The target is a thioredoxin domain-containing protein from Polaribacter.

Target sequence: MAMKKQILMFVIVFNSLITSYAQNNPVPEYLENNTFSKELLSFKMTNLEGKVVSLGEVLELHKGKKVVIDFWASWCRDCILDVPAAKKLKRKTINTDYVYISLDKDIERWKRAITYWKIKGDHYYIKEGWENELSKYVDLDWIPRYIVLDEAGVIKLPKALKISDKEIKEIVD

Starting nanobody, numbered sequentially along the chain: DVQLQESGGGLVQAGGSLRLSCAASGSTISDYNTGWWRQAPGKEREFVARITISGRIKLADSVKGRFTISIDSAENTLALQMNRLKPEDTAVYYCFAIYDGDYWGQGTQVTVSS

Predicted complex (target, then binder):
């Protein structure tokens, strides 16, 4: 009850600043300069060895480094077209980790694509595909989708659709 | 596999309205995340609107309050109702569908004259 009054006042002030900044970048405002919610840290993904890990475990592995999260699939043309630019960025950003989260349902195709395109990084897939709690939380509706975290796991860029986006480079370079 | 074909583009005066349609064949359109991108000459493509498989709608800030996106399940079509059109809305509009592949229509031209 008292929380509704505080939220409304906070939203009004916060919303006017964020609306001015994010006019052409329609993401949920709770993603801006925030960590992933505590409830989401238990979200499960599967690695290349077939082991189930939590989002929280993955984020902890990368604490102390900036992280580019890359939502992709082996069937995604725009994702594959970004690979050369991603390789170039990786060579320039040795203190940045690249975490790949695939929506592939064909696991063998997924593994072959990583090998063929030589996609270096930390690789996971989501068995449920598009409809899952992580995708809902980040409002995932298109791939490739990039999210950039700082060294503390704070979301500094909640949405980019090209690895060459200037905002990615401004954070990780 | 889904095939997409846009229709409904054309020339309209500023302040006018157009309704774009995207007919899907080969698959049910509501099984995909679907929507519209647009591209003006010399510019990068720009997100316009989409509906996810779960029915979540998002519109670009530049079109909120003017555009409405919907699916007609009986006709297997995605629609974009565009009201209070501005010259800035002039572009080729592309329908998309994405889930286990990414599919695009060929585009339909929308021209808004002053």
């Amino acid at each position: 009850m008292a929380m509704k009054k505080q939220i409304l006042m906070f939203v009004i002030v916060f919303n006017s600043l964020i609306t001015s900044y994010a006019q052409n970048n329609p993401v949920p405002e709770y993603l801006e300069n925030n960590t992933f919610s505590k409830e989401l840290l238990s979200f499960k993904m599967t690695n290349l060895e077939g082991k189930v890990v939590s989002l929280g475990e993955v984020l902890e592995l990368h604490k102390g480094k900036k992280v580019v999260i890359d939502f992709w699939a082996s069937w995604c043309r725009d994702c594959i077209l970004d690979v050369p630019a991603a390789k170039k960025l990786k060579r320039k950003t040795i203190n940045t980790d690249y975490v790949y989260i695939s929506l592939d349902k064909d696991i063998e195709r997924w593994k072959r694509a990583i090998t063929y395109w030589k996609i270096k990084g930390d690789h996971y897939y989501i068995k449920e595909g598009w409809e899952n709690e992580l995708s809902k939380y980040v409002d995932l509706d298109w791939i490739p989708r990039y999210i950039v975290l700082d060294e503390a796991g704070v979301i500094k860029l909640p949405k980019a659709l090209k690895i060459s986006d200037k905002e990615i480079k401004e954070i990780v370079d | 596999d889904v095939q997409l074909q846009e229709s409904g583009g054309g020339l309209v005066q500023a302040g006018g309205s157009l309704r774009l349609s995207c007919a899907a064949s080969g698959s049910t359109i509501s099984d995909y995340n679907t929507g519209w991108w647009r591209q003006a000459p010399g510019k990068e493509r720009e997100f316009v609107a989409r509906i996810t498989i779960s029915g979540r709608i998002k519109l670009a800030d530049s079109v909120k309050g003017r555009f409405t996106i919907s699916i007609d399940s009986a006709e297997n079509t995605l629609a974009l109702q565009m009201n209070r059109l501005k010259p800035e809305d002039t572009a080729v509009y592309y329908c998309f569908a994405i889930y286990d592949g990414d599919y695009w229509g060929q585009g339909t031209q929308v021209t808004v004259s002053s």

All structures were predicted, and each effect on binding was judged by computation from those models rather than measured.

## Mutant 1: D102->S

The edit D102->S, in the binder's CDR3, underperformed the starting design in silico. The aspartate had only grazed the target's W75, C76 and R77, yet with serine the complex could not be modelled reliably. Such light contacts did not explain the loss, and the start remained the running best.

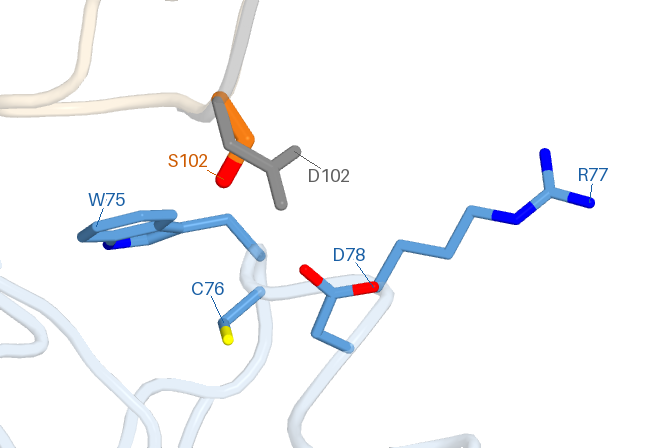
D102->S near target W75, C76, R77 and D78, with the old side chain gray, the new one orange and target residues blue. The close-ups each come from a single predicted structure, whose polar contacts are dashed; the discussion ignores those that don't recur across predictions.

## Mutant 2: D102->Q

With D102->Q, the nanobody was a better predicted binder than the start. Glutamine lay against the target's W142, which aspartate had not done, although the binder's K58 lost a hydrogen bond to the backbone of target P26. Serine had also removed the negative charge, so the benefit probably depended on glutamine's longer reach. This mutant became the running best.

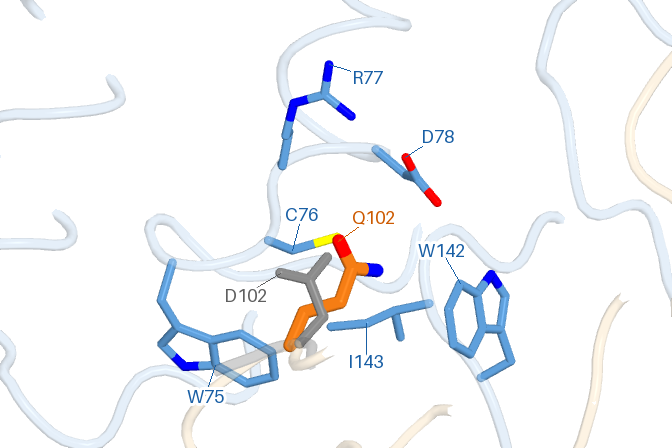
D102->Q with target W75, C76, R77, D78, W142 and I143.

## Mutant 3: T28->S, T34->S, R56->L

Combining T28->S and T34->S in CDR1 with R56->L in CDR2 outperformed the running best in silico. Neither CDR1 position touched the target consistently, before or after. Leucine gave up the salt bridge from binder R56 to target D139 and formed nothing lasting in its place. The contacts therefore did not account for the gain, and no single edit could be credited. All three were carried forward.

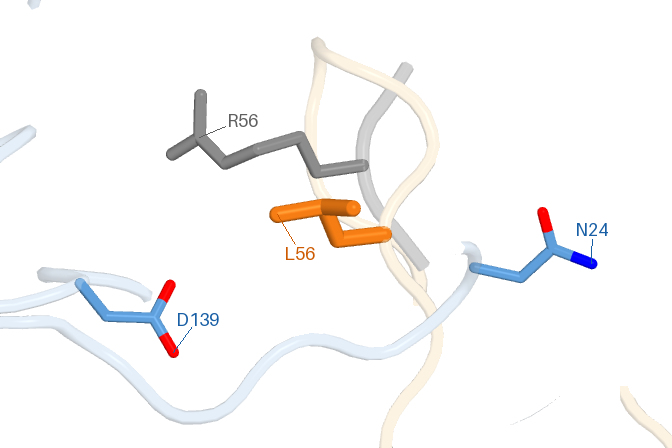
R56->L with target N24 and D139.

## Mutant 4: F96->L, G101->L

The CDR3 pair F96->L and G101->L was computed to be strongly unfavorable. Binder F96 had rested on the target's W142, while G101 had brushed target W75. The mutant had no dependable binding pose. Glycine permits backbone shapes that leucine does not, so the loop may have been strained, but the two effects could not be separated. Both edits were dropped.

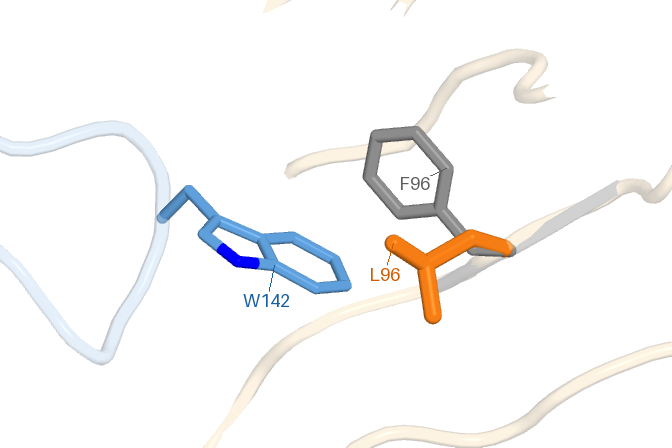
F96->L beside target W142, with the mutant laid onto the earlier design's pose.

## Mutant 5: I98->V

In CDR3, I98->V produced a far poorer predicted binder than the running best. Isoleucine had nestled against three target tryptophans, W75, W130 and W142, whose broad rings suit a hydrophobic partner. Valine is also hydrophobic and branched, and only one carbon smaller, yet no convincing pose emerged. This suggested a site that needed close filling, and I98 stayed.

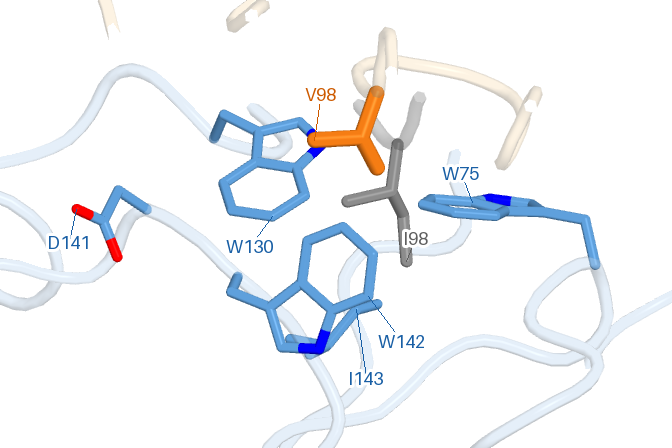
I98->V among target W75, W130, D141, W142 and I143.

## Mutant 6: K58->G, F96->T

Together, K58->G in CDR2 and F96->T in CDR3 were computed to be favorable. The binder's K58 had sat near the target's K159, so glycine, which just skimmed target P26, removed a likely repulsion between positive charges. Threonine still lay against target W142, showing that this contact did not require an aromatic ring.

Elsewhere, binder E44 came against target K162, and binder Q102 settled onto target D78 and hydrogen-bonded to its backbone. Charge relief, a closer fit or both may have helped. The pair joined the running best.

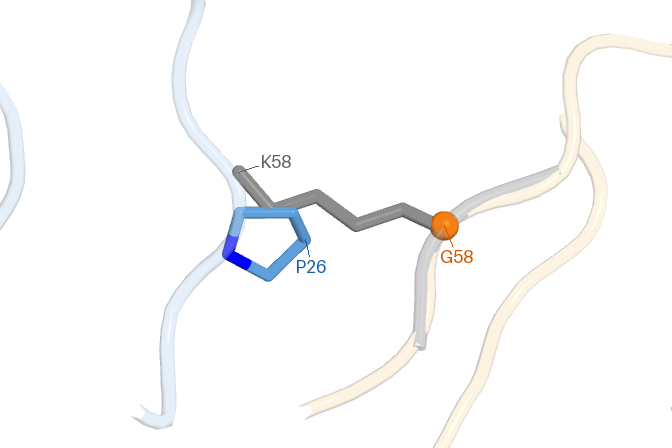
K58->G near target P26, with the old binder laid onto the new pose.

## Mutant 7: N33->I, I98->M, Y99->T

A mutant carrying N33->I in CDR1 with I98->M and Y99->T in CDR3 underperformed the running best by a wide margin in silico. Binder N33 had lightly touched target W130, L140 and D141, and isoleucine pressed on W130 and D141. Methionine kept all three target tryptophans and added I143. Threonine retained tyrosine's contact with target W130 but not with E131, and binder W104 lost its hydrogen bond to target D78.

Extra nonpolar contact thus did not guarantee a better prediction. The lost interactions may have outweighed it, although no one edit could be blamed. None was kept.

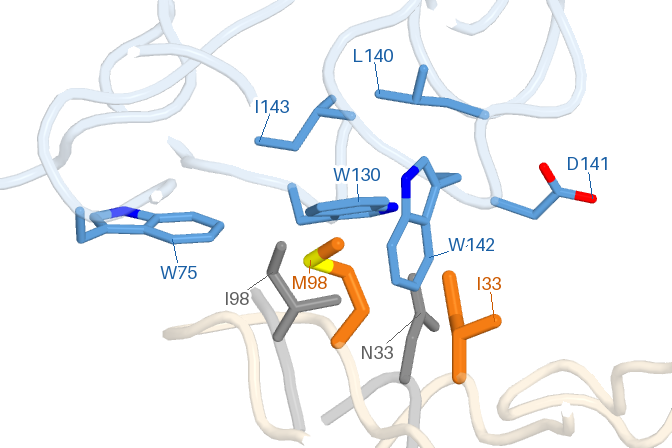
I98->M and N33->I with target W75, W130, L140, D141, W142 and I143.

## Mutant 8: L56->G, G58->Q, L59->R

Three CDR2 edits, L56->G, G58->Q and L59->R, gave a poorer predicted binder. Position 56 still had no steady partner. Glutamine 58 formed new hydrogen bonds to target D141 and K159, while position 59 traded a faint contact with target P26 for one with N24.

Binder R50 gained contact with target W142 but lost its salt bridge to D139, and binder Q102 and W104 each lost a hydrogen bond to target D78. The local gains apparently came at the expense of the wider interface, so the running best stood.

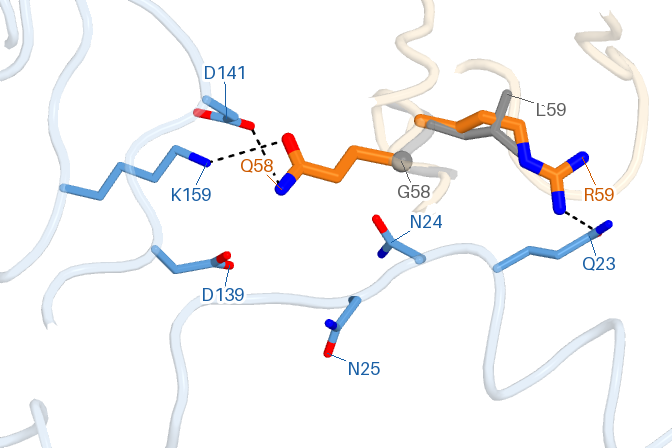
G58->Q and L59->R with target Q23, N24, N25, D139, D141 and K159, with the old binder laid onto the new pose.

## Mutant 9: N33->T

On its own, N33->T in CDR1 was computed to be unfavorable. Threonine leaned on target D141, where asparagine had made only glancing contacts. Binder Y99 gained a hydrogen bond to target E131, but binder W104 again lost its bond to target D78. Both threonine and isoleucine branch close to the backbone, which may have shifted the fit here. N33 was retained.

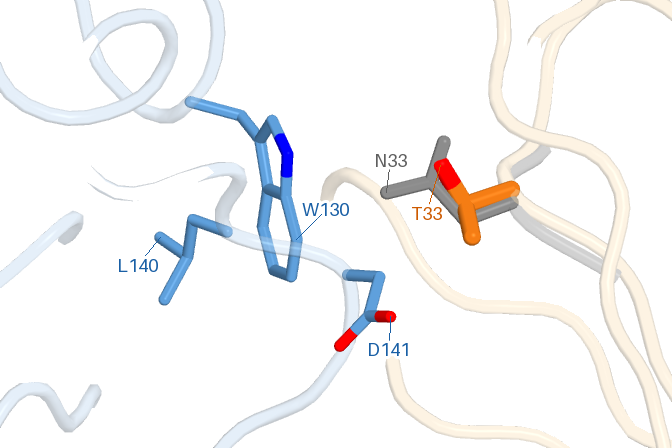
N33->T beside target W130, L140 and D141.

## Mutant 10: I53->A

The CDR2 edit I53->A underperformed the running best in silico. Isoleucine had only just reached the target's E131, and alanine made no lasting contact. Bulk at this edge may have contributed some packing or supported the loop, though so faint a contact was thin evidence. The edit was discarded.

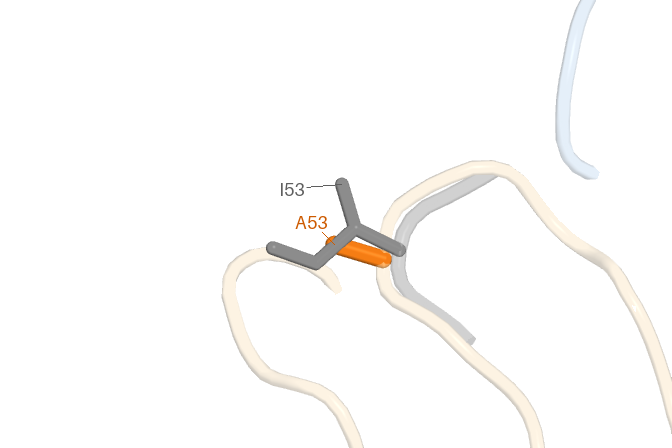
I53->A, with the old binder laid onto the new pose and no target residue close enough to be drawn.

## Mutant 11: L56->M, T96->N, I98->G

Introducing L56->M in CDR2 with T96->N and I98->G in CDR3 made a much poorer predicted binder. Binder L56 had lacked a steady partner, but T96 had lain on target W142 and I98 on all three tryptophans. The mutant could not be placed reliably on the target. Given the valine result, removing the entire side chain at 98 was a plausible cause, although the other edits may have contributed. None was carried forward.

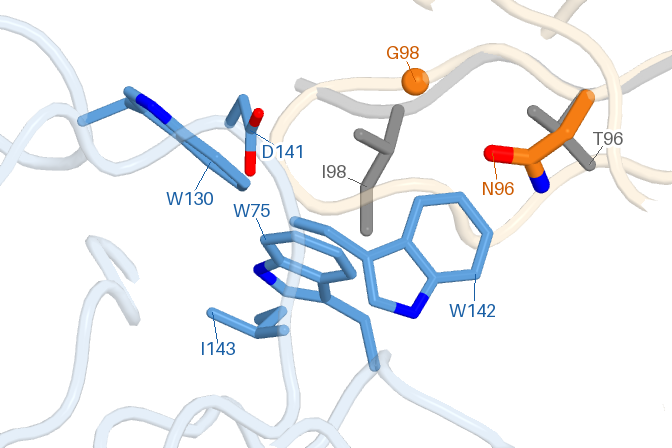
I98->G and T96->N with target W75, W130, D141, W142 and I143, with the mutant laid onto the earlier design's pose.

## Mutant 12: R50->E, I53->P

In CDR2, R50->E with I53->P was computed to be highly unfavorable. Binder R50 had formed salt bridges to target D139 and D141, despite the nearby positive charge of target K159, while I53 had grazed target E131. No trustworthy pose remained. Glutamate would likely repel both aspartates, and proline could have distorted the loop. The running best was unchanged.

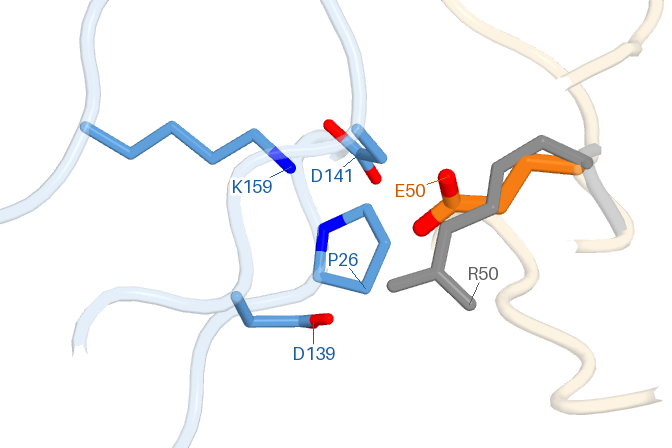
R50->E with target P26, D139, D141 and K159, with the mutant laid onto the earlier design's pose.

## Mutant 13: L56->R

The edit L56->R, a return to the starting CDR2 residue, outperformed the running best in silico. Leucine had found no steady partner, whereas arginine restored the salt bridge to target D139. In hindsight, mutant 3 may have improved despite its leucine, although the surrounding sequence had since changed. An edit carried along in a successful group can be worth retesting alone. This became the running best.

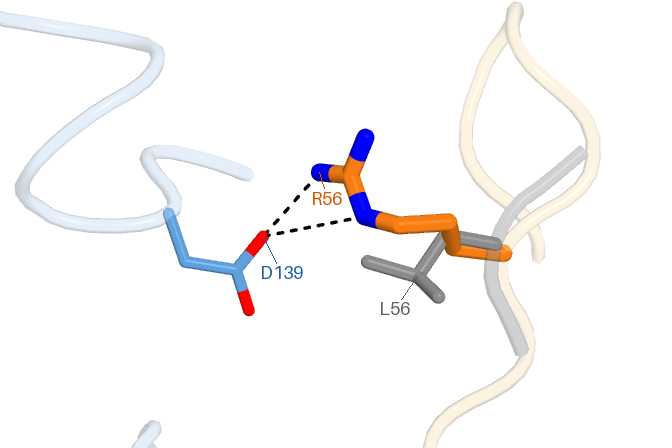
L56->R beside target D139.

## Mutant 14: G58->L

With G58->L in CDR2, predicted binding was about level with the running best. Leucine sat against target P26, which glycine had only skimmed. Binder R50, I98 and Q102 gained contacts with target W142, I143 and C76, respectively, but R50 lost its salt bridge to target D139. The added packing and the lost charge pair may have cancelled out. G58 stayed.

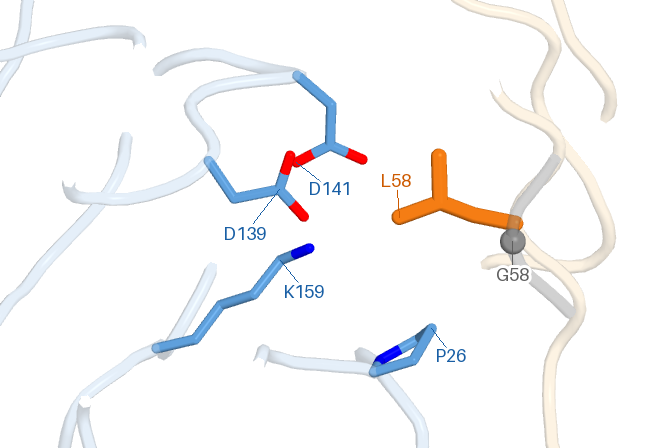
G58->L with target P26, D139, D141 and K159.

## Mutant 15: R50->K

A poorer predicted binder resulted from R50->K in CDR2. Lysine kept the salt bridges to target D139 and D141 and remained near K159, while binder F47 lost contact with target P26. Positive charge alone was apparently insufficient. Arginine's broad, flat tip offers more hydrogen-bond donors and may have held the two aspartates in a better geometry. R50 was kept.

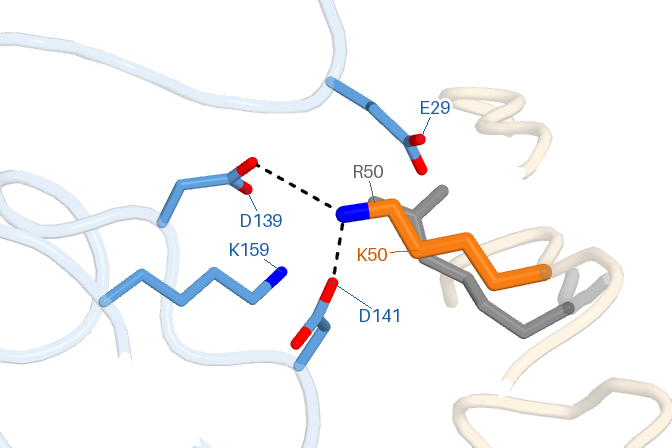
R50->K with target E29, D139, D141 and K159.

## Mutant 16: I53->L

The CDR2 edit I53->L performed about as well as the running best in silico. Leucine lay more fully against target E131 than isoleucine had, and binder Y99 gained a hydrogen bond to that glutamate. Taken with the alanine result, this suggested that bulk mattered more here than exact branching. The edit was not adopted.

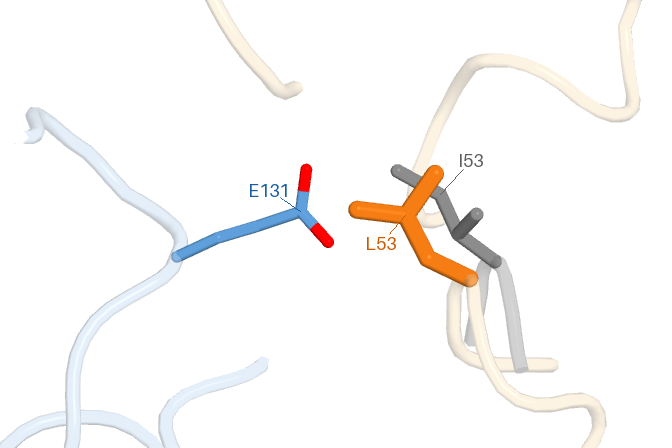
I53->L beside target E131.

## What this target wants from a binder

Mutant 13 was the best design overall and a far better predicted binder than the start, with a confidently modelled interface. It carried T28->S, T34->S, K58->G, F96->T and D102->Q.

Final sequence: DVQLQESGGGLVQAGGSLRLSCAASGSSISDYNSGWWRQAPGKEREFVARITISGRIGLADSVKGRFTISIDSAENTLALQMNRLKPEDTAVYYCTAIYDGQYWGQGTQVTVSS

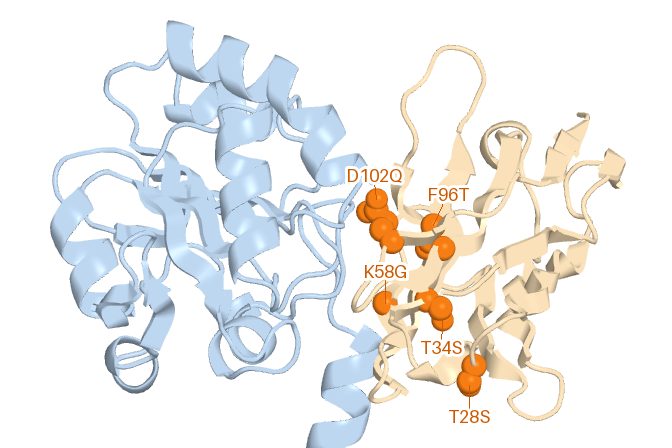
The whole final complex, with the target pale blue, the binder pale orange and side chains that differ from the start as orange spheres.

The predictions favored close hydrophobic packing on the target's loop tryptophans. Binder I98 met W75, W130 and W142, with binder W37, T96, Q102 and W104 also lying on W142 and Y99 covering target W130 and E131. At binder position 102, they favored a long, neutral, polar side chain: glutamine hydrogen-bonded to target D78 and the backbone of I143, while binder W104 also bonded to that helical aspartate.

At the target's acidic D139 and D141, the predictions favored arginine at binder positions 50 and 56, with binder N33 bonding to the backbone of D141. Binder E44 paired with target K162. An uncharged glycine or leucine suited binder position 58, near target K159, and isoleucine or leucine suited position 53.

The models argued against shrinking binder residues 98 or 53, placing serine at 102 or threonine at 33, and replacing R50, even with lysine. They also disfavored designs that gained local contacts while losing hydrogen bonds to target D78.